# Reshaping a nanobody interface against a BrnT family toxin

The target was a BrnT family toxin from Methylobacteriaceae, possibly a single domain of the protein. Its binding site spanned several strands, neighboring helical residues and loops bearing acidic side chains.

Target sequence: MPITFDAAKSEWNRQERGMPFTMAERFDFDTALVREDVRETYAEPRFQALGKIGREVVFLVFSPTEDGFRVISLRKATKQERSVWLARHP

Starting nanobody (VHH): ELQLVESGGGLVQAGGSLTVSCAASGFTFSSYTLHWSRQAPGKERELVATIVRSGLTIYADTVKGRFTISRDNAKNTLYLQMNSLKPEDTAMYYCARYDSYDGPTWYWGQGTQVTVSG

In silico complex, binder last:
């Protein structure tokens, strides 16, 4: 499943957060909690997702593409976000 | 040229099931990511399901586990199977295609009404 992203943003995220955007290839959509991102008016479809990469709960912002998705933002879940995810996955 | 035509809506009792369909023409159906959206009276439109060309499916958390998006590329038809329907699922349901190729554009069908009565 192909992903795309801004290479400079991915490198920044690797340096600042230890999370290059390539990690999102392993994001588990099956157990994720997904909502449309309506924080601003976007032309493209954008989604906020709480889900797993390995054992870590992460917050992913993405837009679906024709073949997969484009990574816009990736970070670890906050304590509250992790609790929300765990409540849905006891 | 491009057409998206929804059908299969109707009145269903809560807890029931319904499948809506979207017949597509005027583009290479199998090559595009497709979406189901819905809009209830007085509310903002929301995306409920997306299917990518590779088969990845994405569901809003409000419908996950109850709704299934699928596509039949031989029939150029997109489906939304809706189970365990609730009154809050009452809405006009639209299929949609987003295209960023010549500038950002959404293409919508006319919609099909789904009404869930308690």

All structures and binding outcomes described here came from computation, and none was measured. Residues are numbered sequentially along each chain, not by an antibody scheme. In each round, a script made one or more replacements in the parent, meaning the best nanobody so far, and the variant was compared with that parent.

## CDR3 and the target's acidic loops

Round 1 introduced p.Ser100Arg, which was predicted to be beneficial. Ser100 in CDR3 had made no lasting contact with the target. Arginine formed a salt bridge with target Glu44 and hydrogen bonds to target Ser63 and the backbone of target Pro64. Its length and positively charged tip probably let it reach partners that serine could not. Arg100 was carried forward.

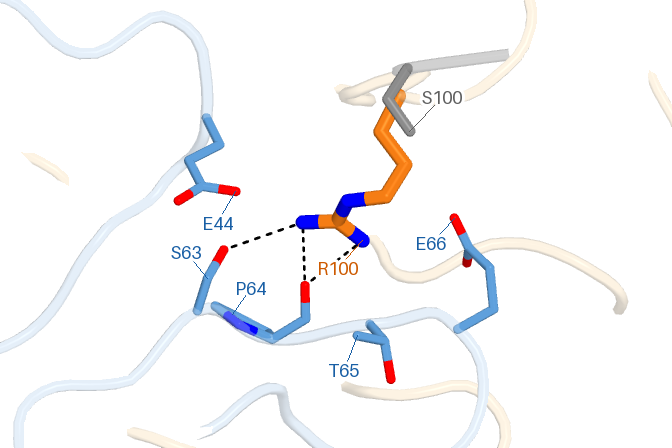
The p.Ser100Arg replacement, with the old side chain in gray, the new one in orange, and target Glu44, Ser63, Pro64, Thr65 and Glu66 in blue. Here and below, any dashes link polar atoms that lie close in one sampled model; only those that persist from model to model count as bonds in the text.

## CDR2 and the rim of the interface

Round 2 combined p.Leu56Phe, p.Tyr59Val and p.Tyr101Gly, and the set was predicted to be beneficial. In CDR2, Phe56 lay against target Met1 and Phe29 as leucine had, while position 59 still only grazed target Val34. Position 101 in CDR3 held no stable contact in either form. Elsewhere, binder Asp61 settled against target Val34, and binder Tyr98 lost a hydrogen bond to the backbone of target Glu44. These shifts did not clearly explain the gain. All three replacements entered the parent.

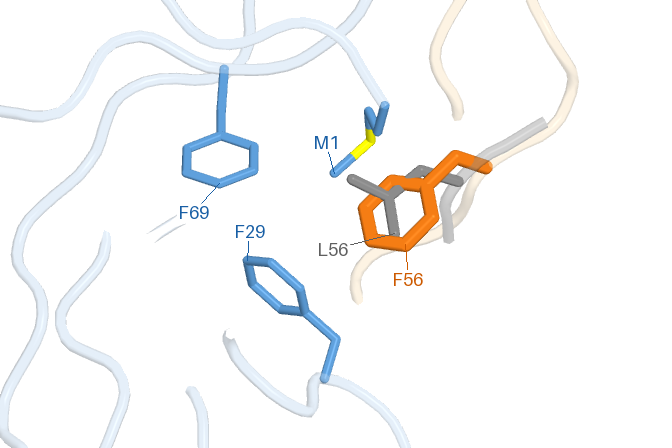
The p.Leu56Phe replacement beside target Met1, Phe29 and Phe69.

In round 3, p.Thr50Leu was predicted to be strongly deleterious. Thr50 in CDR2 had rested on target Pro64, and leucine reached target Phe47 as well. However, binder Thr33 lost a hydrogen bond and close contact with target Glu66, and binder His35 came away from target Pro45. The larger side chain may have displaced its neighbors, costing more than its added nonpolar contact was worth. Thr50 stayed.

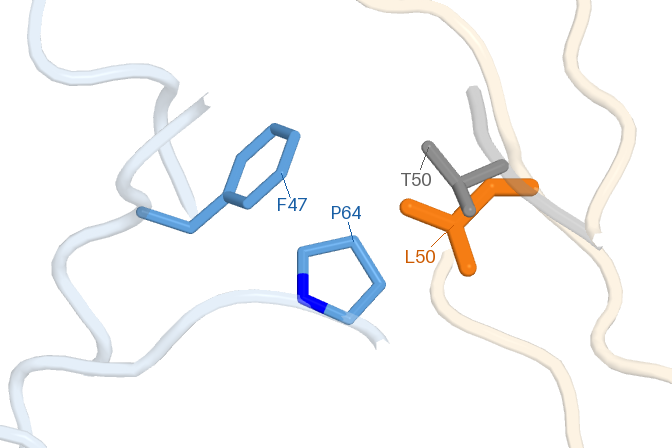
The p.Thr50Leu replacement with target Phe47 and Pro64.

The reversal p.Phe56Leu, in round 4, was predicted to be neutral. Either side chain covered target Met1 and Phe29, so this nonpolar patch seemed to accept an aliphatic or an aromatic partner. The result also suggested that Phe56 was not the main source of the gain in round 2. The parent kept phenylalanine.

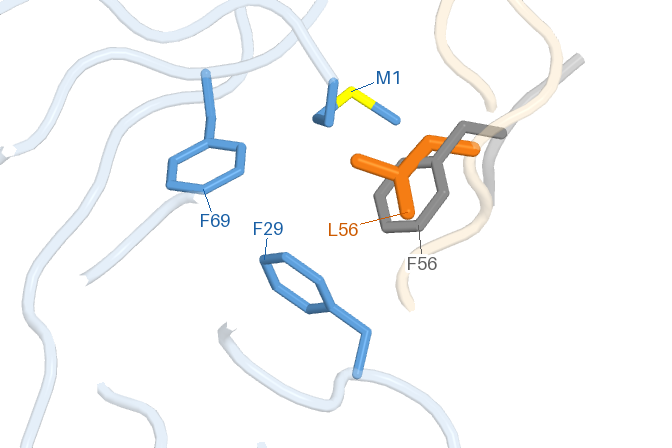
The p.Phe56Leu replacement beside target Met1, Phe29 and Phe69.

Round 5 tried p.Ser31Leu in CDR1, with a neutral predicted effect. Serine and leucine both only brushed target Glu66, although neighboring binder Tyr32 gained contact with that glutamate. Position 31 probably lay too far out for extra nonpolar bulk to matter, and the replacement was not kept.

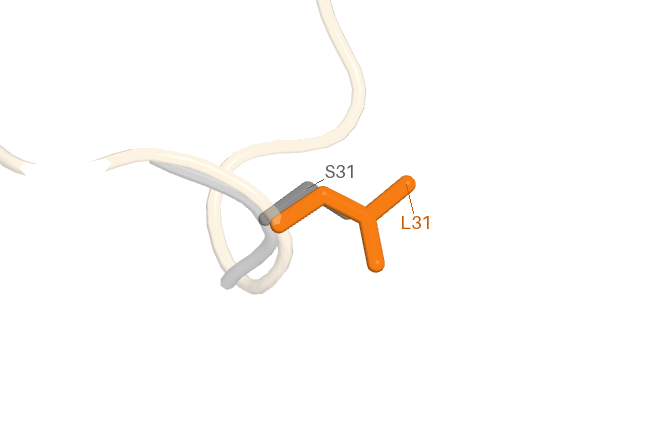
The p.Ser31Leu replacement, with no target residue near enough to be drawn.

## Around the target's Ala43–Pro45 loop

Round 6 brought together p.Thr50Asn, p.Val59Leu and p.Tyr98His, a combination predicted to be strongly deleterious. In the parent, Thr50 had touched target Pro64, Val59 had skimmed target Val34, and Tyr98 had lain along target Ala43, Glu44 and Pro45. The variant could not be placed reliably on the target, so neither its contacts nor the responsible replacement could be identified. The parent was unchanged.

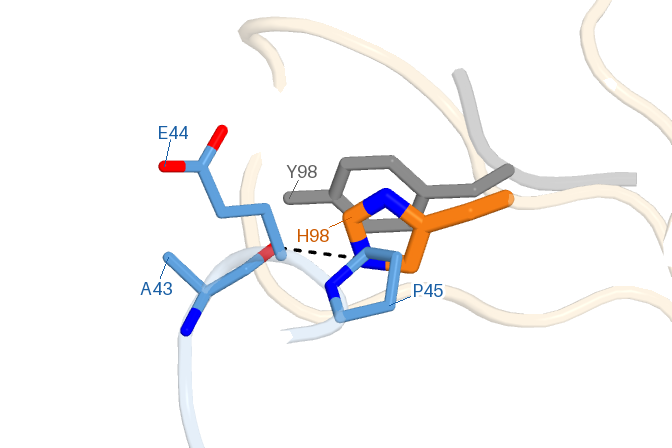
The p.Tyr98His replacement with target Ala43, Glu44 and Pro45.

For p.Tyr98Arg in round 7, the prediction was severely deleterious. Like tyrosine, this CDR3 arginine contacted target Glu44 and Pro45, and it formed a hydrogen bond to the backbone of target Ala43. Yet binder Arg100 lost its salt bridge to target Glu44 and its hydrogen bond to target Ser63. A positive charge can look attractive beside a glutamate, but here it may have removed an aromatic surface that kept CDR3 in position. Tyr98 was retained.

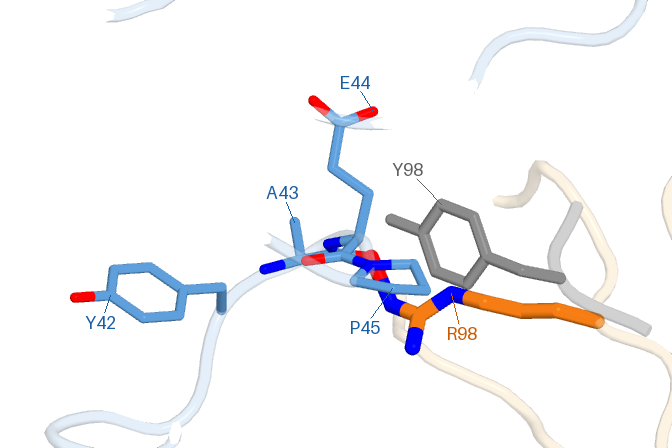
The p.Tyr98Arg replacement alongside target Tyr42, Ala43, Glu44 and Pro45.

Round 8 made p.Trp106His, which was predicted to be highly deleterious. Trp106 in CDR3 had leaned on target Pro45 and hydrogen-bonded to the backbone of target Ala43, whereas histidine held no persistent contact. Binder Tyr98 also parted from target Ala43, and binder Arg100 lost its hydrogen bonds to target Ser63 and Pro64. Histidine can donate a hydrogen bond too, but its smaller ring probably lacked the reach. The parent kept Trp106.

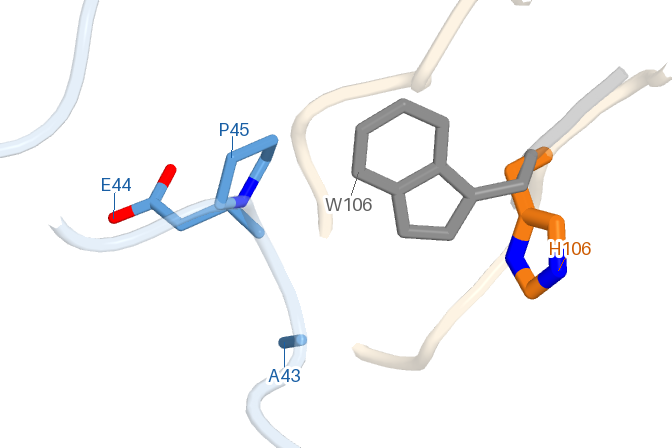
The p.Trp106His replacement near target Ala43, Glu44 and Pro45.

## Around the target's Pro64–Gly68 loop

Together, p.Thr33Val, p.Val52His and p.Arg100Ser were predicted to be strongly deleterious in round 9. Val33 in CDR1 still touched target Glu66 but lacked threonine's hydrogen bonds to target Thr65 and Glu66, and Ser100 gave up arginine's contacts. Where Val52 in CDR2 had only skirted the loop, histidine bonded to the backbones of target Thr65 and Gly68. Binder Arg53 traded its backbone hydrogen bond with target Glu66 for a salt bridge. The polar losses plausibly outweighed the gains, though no single replacement could be blamed. None was kept.

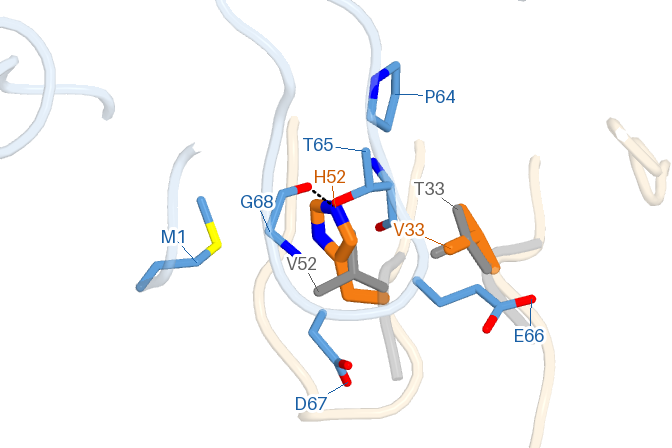
The p.Val52His and p.Thr33Val replacements with target Met1 and Pro64 through Gly68.

Round 10 joined p.Val52Phe, p.Ser54Asn and p.Val59Tyr, and the predicted effect was severely deleterious. Phe52 pressed against target Met1, Pro64 and Gly68, while binder positions 54 and 59 stayed at the margin of the interface. Binder Arg53 lost its backbone hydrogen bond with target Glu66, and binder Ile58 left target Pro64. Crowding by the new ring was a possible cause, but this round did not isolate it. The variant was set aside.

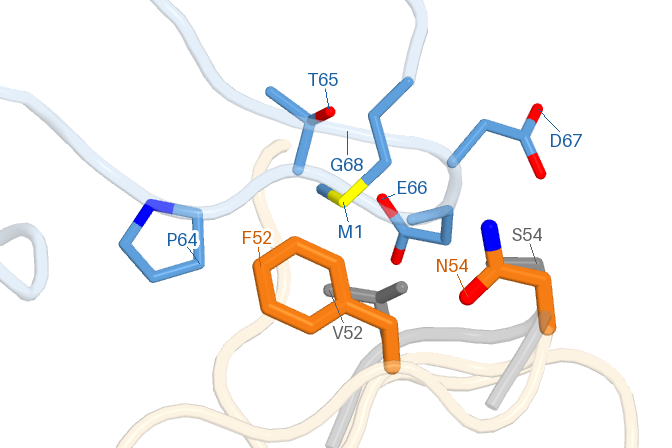
The p.Val52Phe and p.Ser54Asn replacements beside target Met1 and Pro64 through Gly68.

In round 11, p.Val52Lys was predicted to be strongly deleterious. Lysine went well beyond valine's light touch, meeting target Met1, Gly68 and Phe69 and bonding to the backbones of target Thr65 and Gly68. Meanwhile, target Glu66 lost its packing with binder Thr33 and its backbone hydrogen bond with binder Arg53. Accommodating a long, charged side chain apparently disturbed the existing hold on the loop. The parent remained as it was.

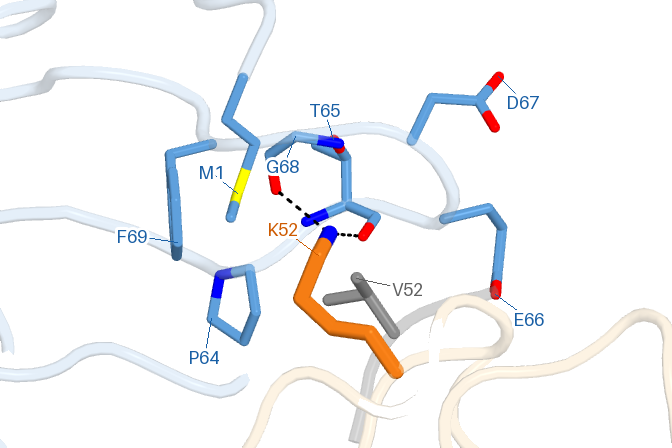
The p.Val52Lys replacement with target Met1 and Pro64 through Phe69.

## CDR3 and CDR1 across both target loops

Round 12 tested p.Trp106Val, predicted to be highly deleterious. Valine kept neither tryptophan's hydrogen bond to target Ala43 nor its contact with target Pro45. Binder Arg100 gained a salt bridge to target Glu66 but lost its bond to target Ser63, and binder Thr33 and Tyr98 each lost some packing. Taken with the histidine result, this suggested a need for the large indole ring, which stayed in the parent.

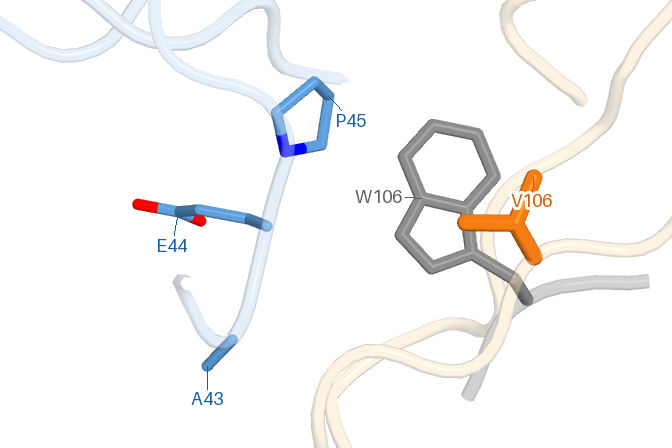
The p.Trp106Val replacement near target Ala43, Glu44 and Pro45.

The replacement in round 13, p.Tyr98Thr, was predicted to be strongly deleterious. Tyrosine had spanned target Ala43 through Pro45, but threonine reached only the proline. Binder Leu47 lost contact with that proline, and binder Arg100 lost its salt bridge to target Glu44. Since both a short side chain and a long one at position 98 had disrupted this bridge, tyrosine's shape probably helped organize the region. Tyr98 was kept.

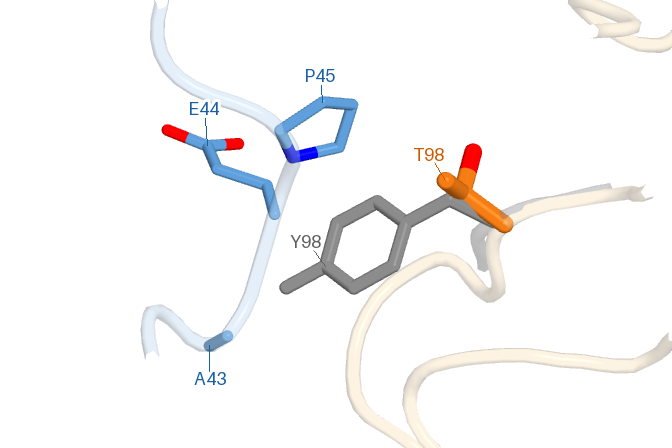
The p.Tyr98Thr replacement with target Ala43, Glu44 and Pro45.

Round 14 placed p.Thr33His in CDR1, and it was predicted to be severely deleterious. Thr33 had nestled against target Glu66, hydrogen-bonding to it and to the backbone of target Thr65. No dependable arrangement of the complex emerged with histidine, so its contacts were unknown. A bulky ring may not have fitted where a small hydroxyl-bearing side chain did. Threonine remained.

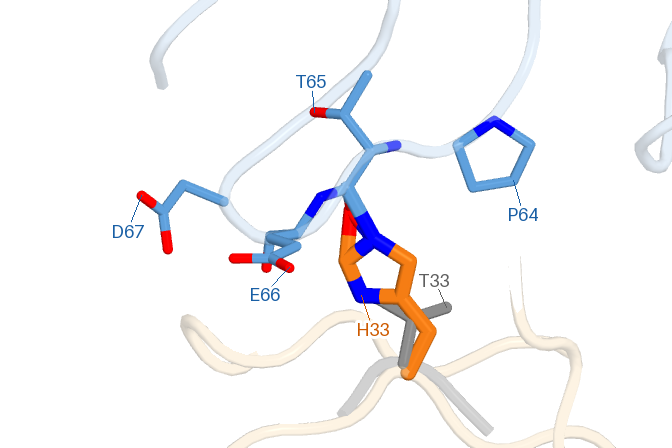
The p.Thr33His replacement beside target Pro64, Thr65, Glu66 and Asp67.

Round 15 grouped p.Arg53His, p.Tyr98Trp and p.Arg100Lys, with a strongly deleterious predicted outcome. His53 kept the backbone bond to target Glu66 but made a hydrogen bond to target Asp67 in place of the salt bridge. Trp98 covered the same residues as tyrosine. Lys100 held none of arginine's contacts, although it also avoided the close approach to like-charged target Arg70. Preserving charge thus did not preserve interactions here, but the cost could not be divided among the replacements. All were discarded.

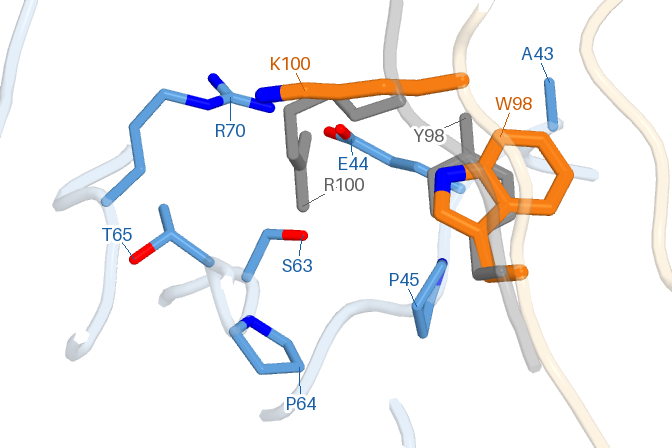
The p.Tyr98Trp and p.Arg100Lys replacements with target Ala43 through Pro45, Ser63 through Thr65, and Arg70.

## CDR2 near the target's N-terminus

In round 16, p.Phe56Pro, p.Ile58Met and p.Arg100Gly were jointly predicted to be highly deleterious. Binder Phe56 had covered target Met1 and Phe29, and binder Ile58 had sat against target Phe47, Phe62 and Pro64. The variant's position on the target was too uncertain for new contacts to be read. Proline restricts the backbone, methionine is more flexible than isoleucine, and glycine cannot supply arginine's side-chain bonds, so any of them might have contributed. The parent was retained.

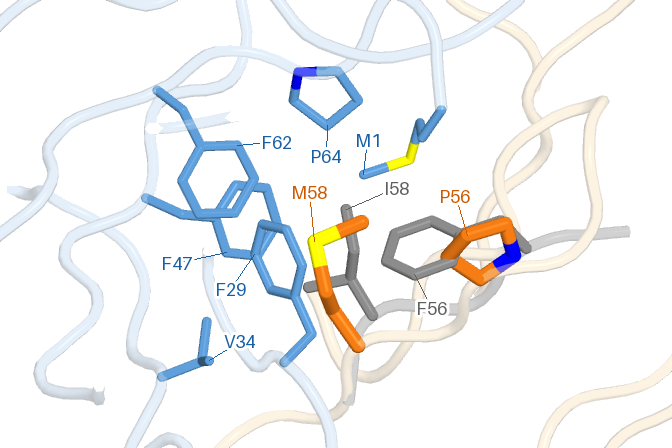
The p.Ile58Met and p.Phe56Pro replacements among target Met1, Phe29, Val34, Phe47, Phe62 and Pro64.

Round 17 combined p.Ser31Arg, p.Arg53Tyr and p.Phe56Ser, and was predicted to be deleterious, though less severely. Arg31, like serine, hardly met target Glu66. Tyr53 preserved the backbone bond to target Glu66 but lost the salt bridge to target Asp67, and Ser56 touched target Met1 but no longer target Phe29. New packing by binder Tyr32, Val52 and Ile58 apparently did not make up for these losses. The set was not adopted.

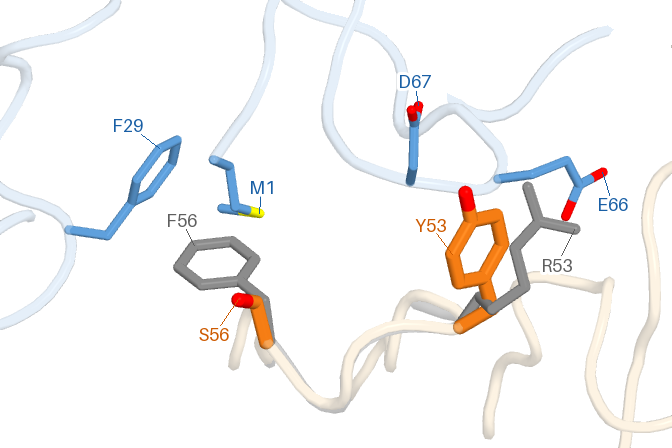
The p.Arg53Tyr and p.Phe56Ser replacements with target Met1, Phe29, Glu66 and Asp67.

Round 18 made p.Val52Leu, which was predicted to be beneficial. Valine had only skimmed target Pro64 through Gly68, whereas leucine rested against target Gly68. Binder Ile58 lost contact with target Pro64, but binder Arg53 kept its backbone bond to target Glu66. The extra carbon probably filled a small gap beside the glycine without pushing the loop away. Leu52 entered the parent.

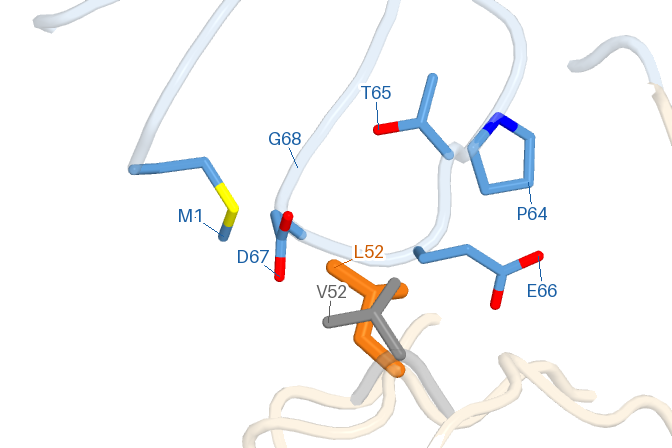
The p.Val52Leu replacement beside target Met1 and Pro64 through Gly68.

In round 19, p.Leu52Phe was predicted to be strongly deleterious. Phenylalanine kept the contact with target Gly68 and added target Met1 and Pro64, while binder His35 and Ile58 also gained packing. The contacts alone did not explain the decline. The rigid ring may have been too bulky for the space, which would agree with round 10. Leu52 stayed.

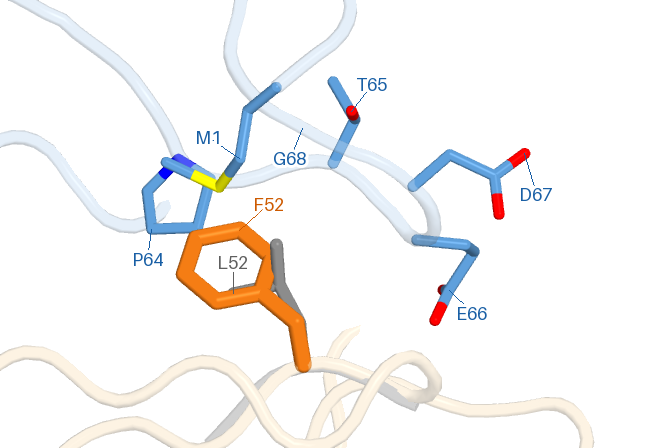
The p.Leu52Phe replacement beside target Met1 and Pro64 through Gly68.

## The interface as a whole

The best design was the one made in round 18, carrying p.Val52Leu, p.Leu56Phe, p.Tyr59Val, p.Ser100Arg and p.Tyr101Gly. It was predicted to be a large improvement on the starting nanobody, and its interface was modelled with confidence.

Final nanobody: ELQLVESGGGLVQAGGSLTVSCAASGFTFSSYTLHWSRQAPGKERELVATILRSGFTIVADTVKGRFTISRDNAKNTLYLQMNSLKPEDTAMYYCARYDRGDGPTWYWGQGTQVTVSG

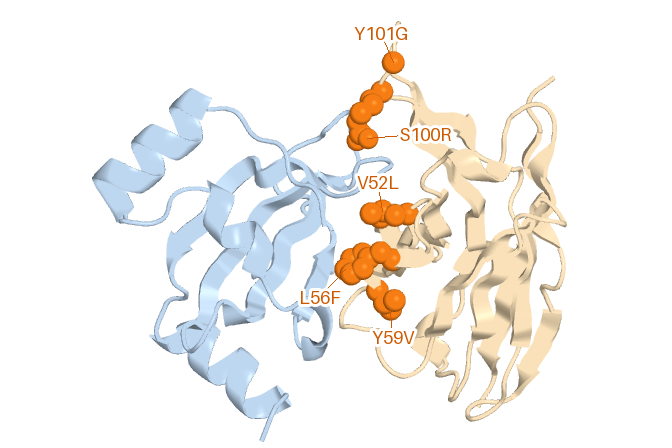
The whole final complex, with the target in pale blue, the binder in pale orange and the side chains that differ from the start as orange spheres.

Along the target's Pro64–Gly68 loop, the predictions favored small threonines at binder positions 33 and 50 and a medium-sized aliphatic side chain, leucine, at 52. They also favored arginine at binder position 100, although in the final model it retained only its hydrogen bond to the backbone of target Pro64. Binder Arg53 paired with target Asp67, but was never replaced alone. Against the target's Ala43–Pro45 loop, the preferred partners were the binder's aromatic Tyr98 and Trp106.

The nonpolar patch at target Met1 and Phe29 accepted leucine or phenylalanine at binder position 56, with binder Ile58 covering target Val34 and Phe62 nearby. The binder's framework residues Leu47, Asp61 and Lys64 added packing and polar bonds but were never varied, and the separate contributions of its Val59 and Gly101 remained unresolved.

The predictions disfavored larger side chains at binder positions 33 and 50, lysine or phenylalanine at 52, arginine or threonine at 98, and smaller residues at 106. Overall, they favored a binder that added contact where there was room, while preserving its hydrogen bonds to target Glu66 and its aromatic cover over target Ala43 through Pro45.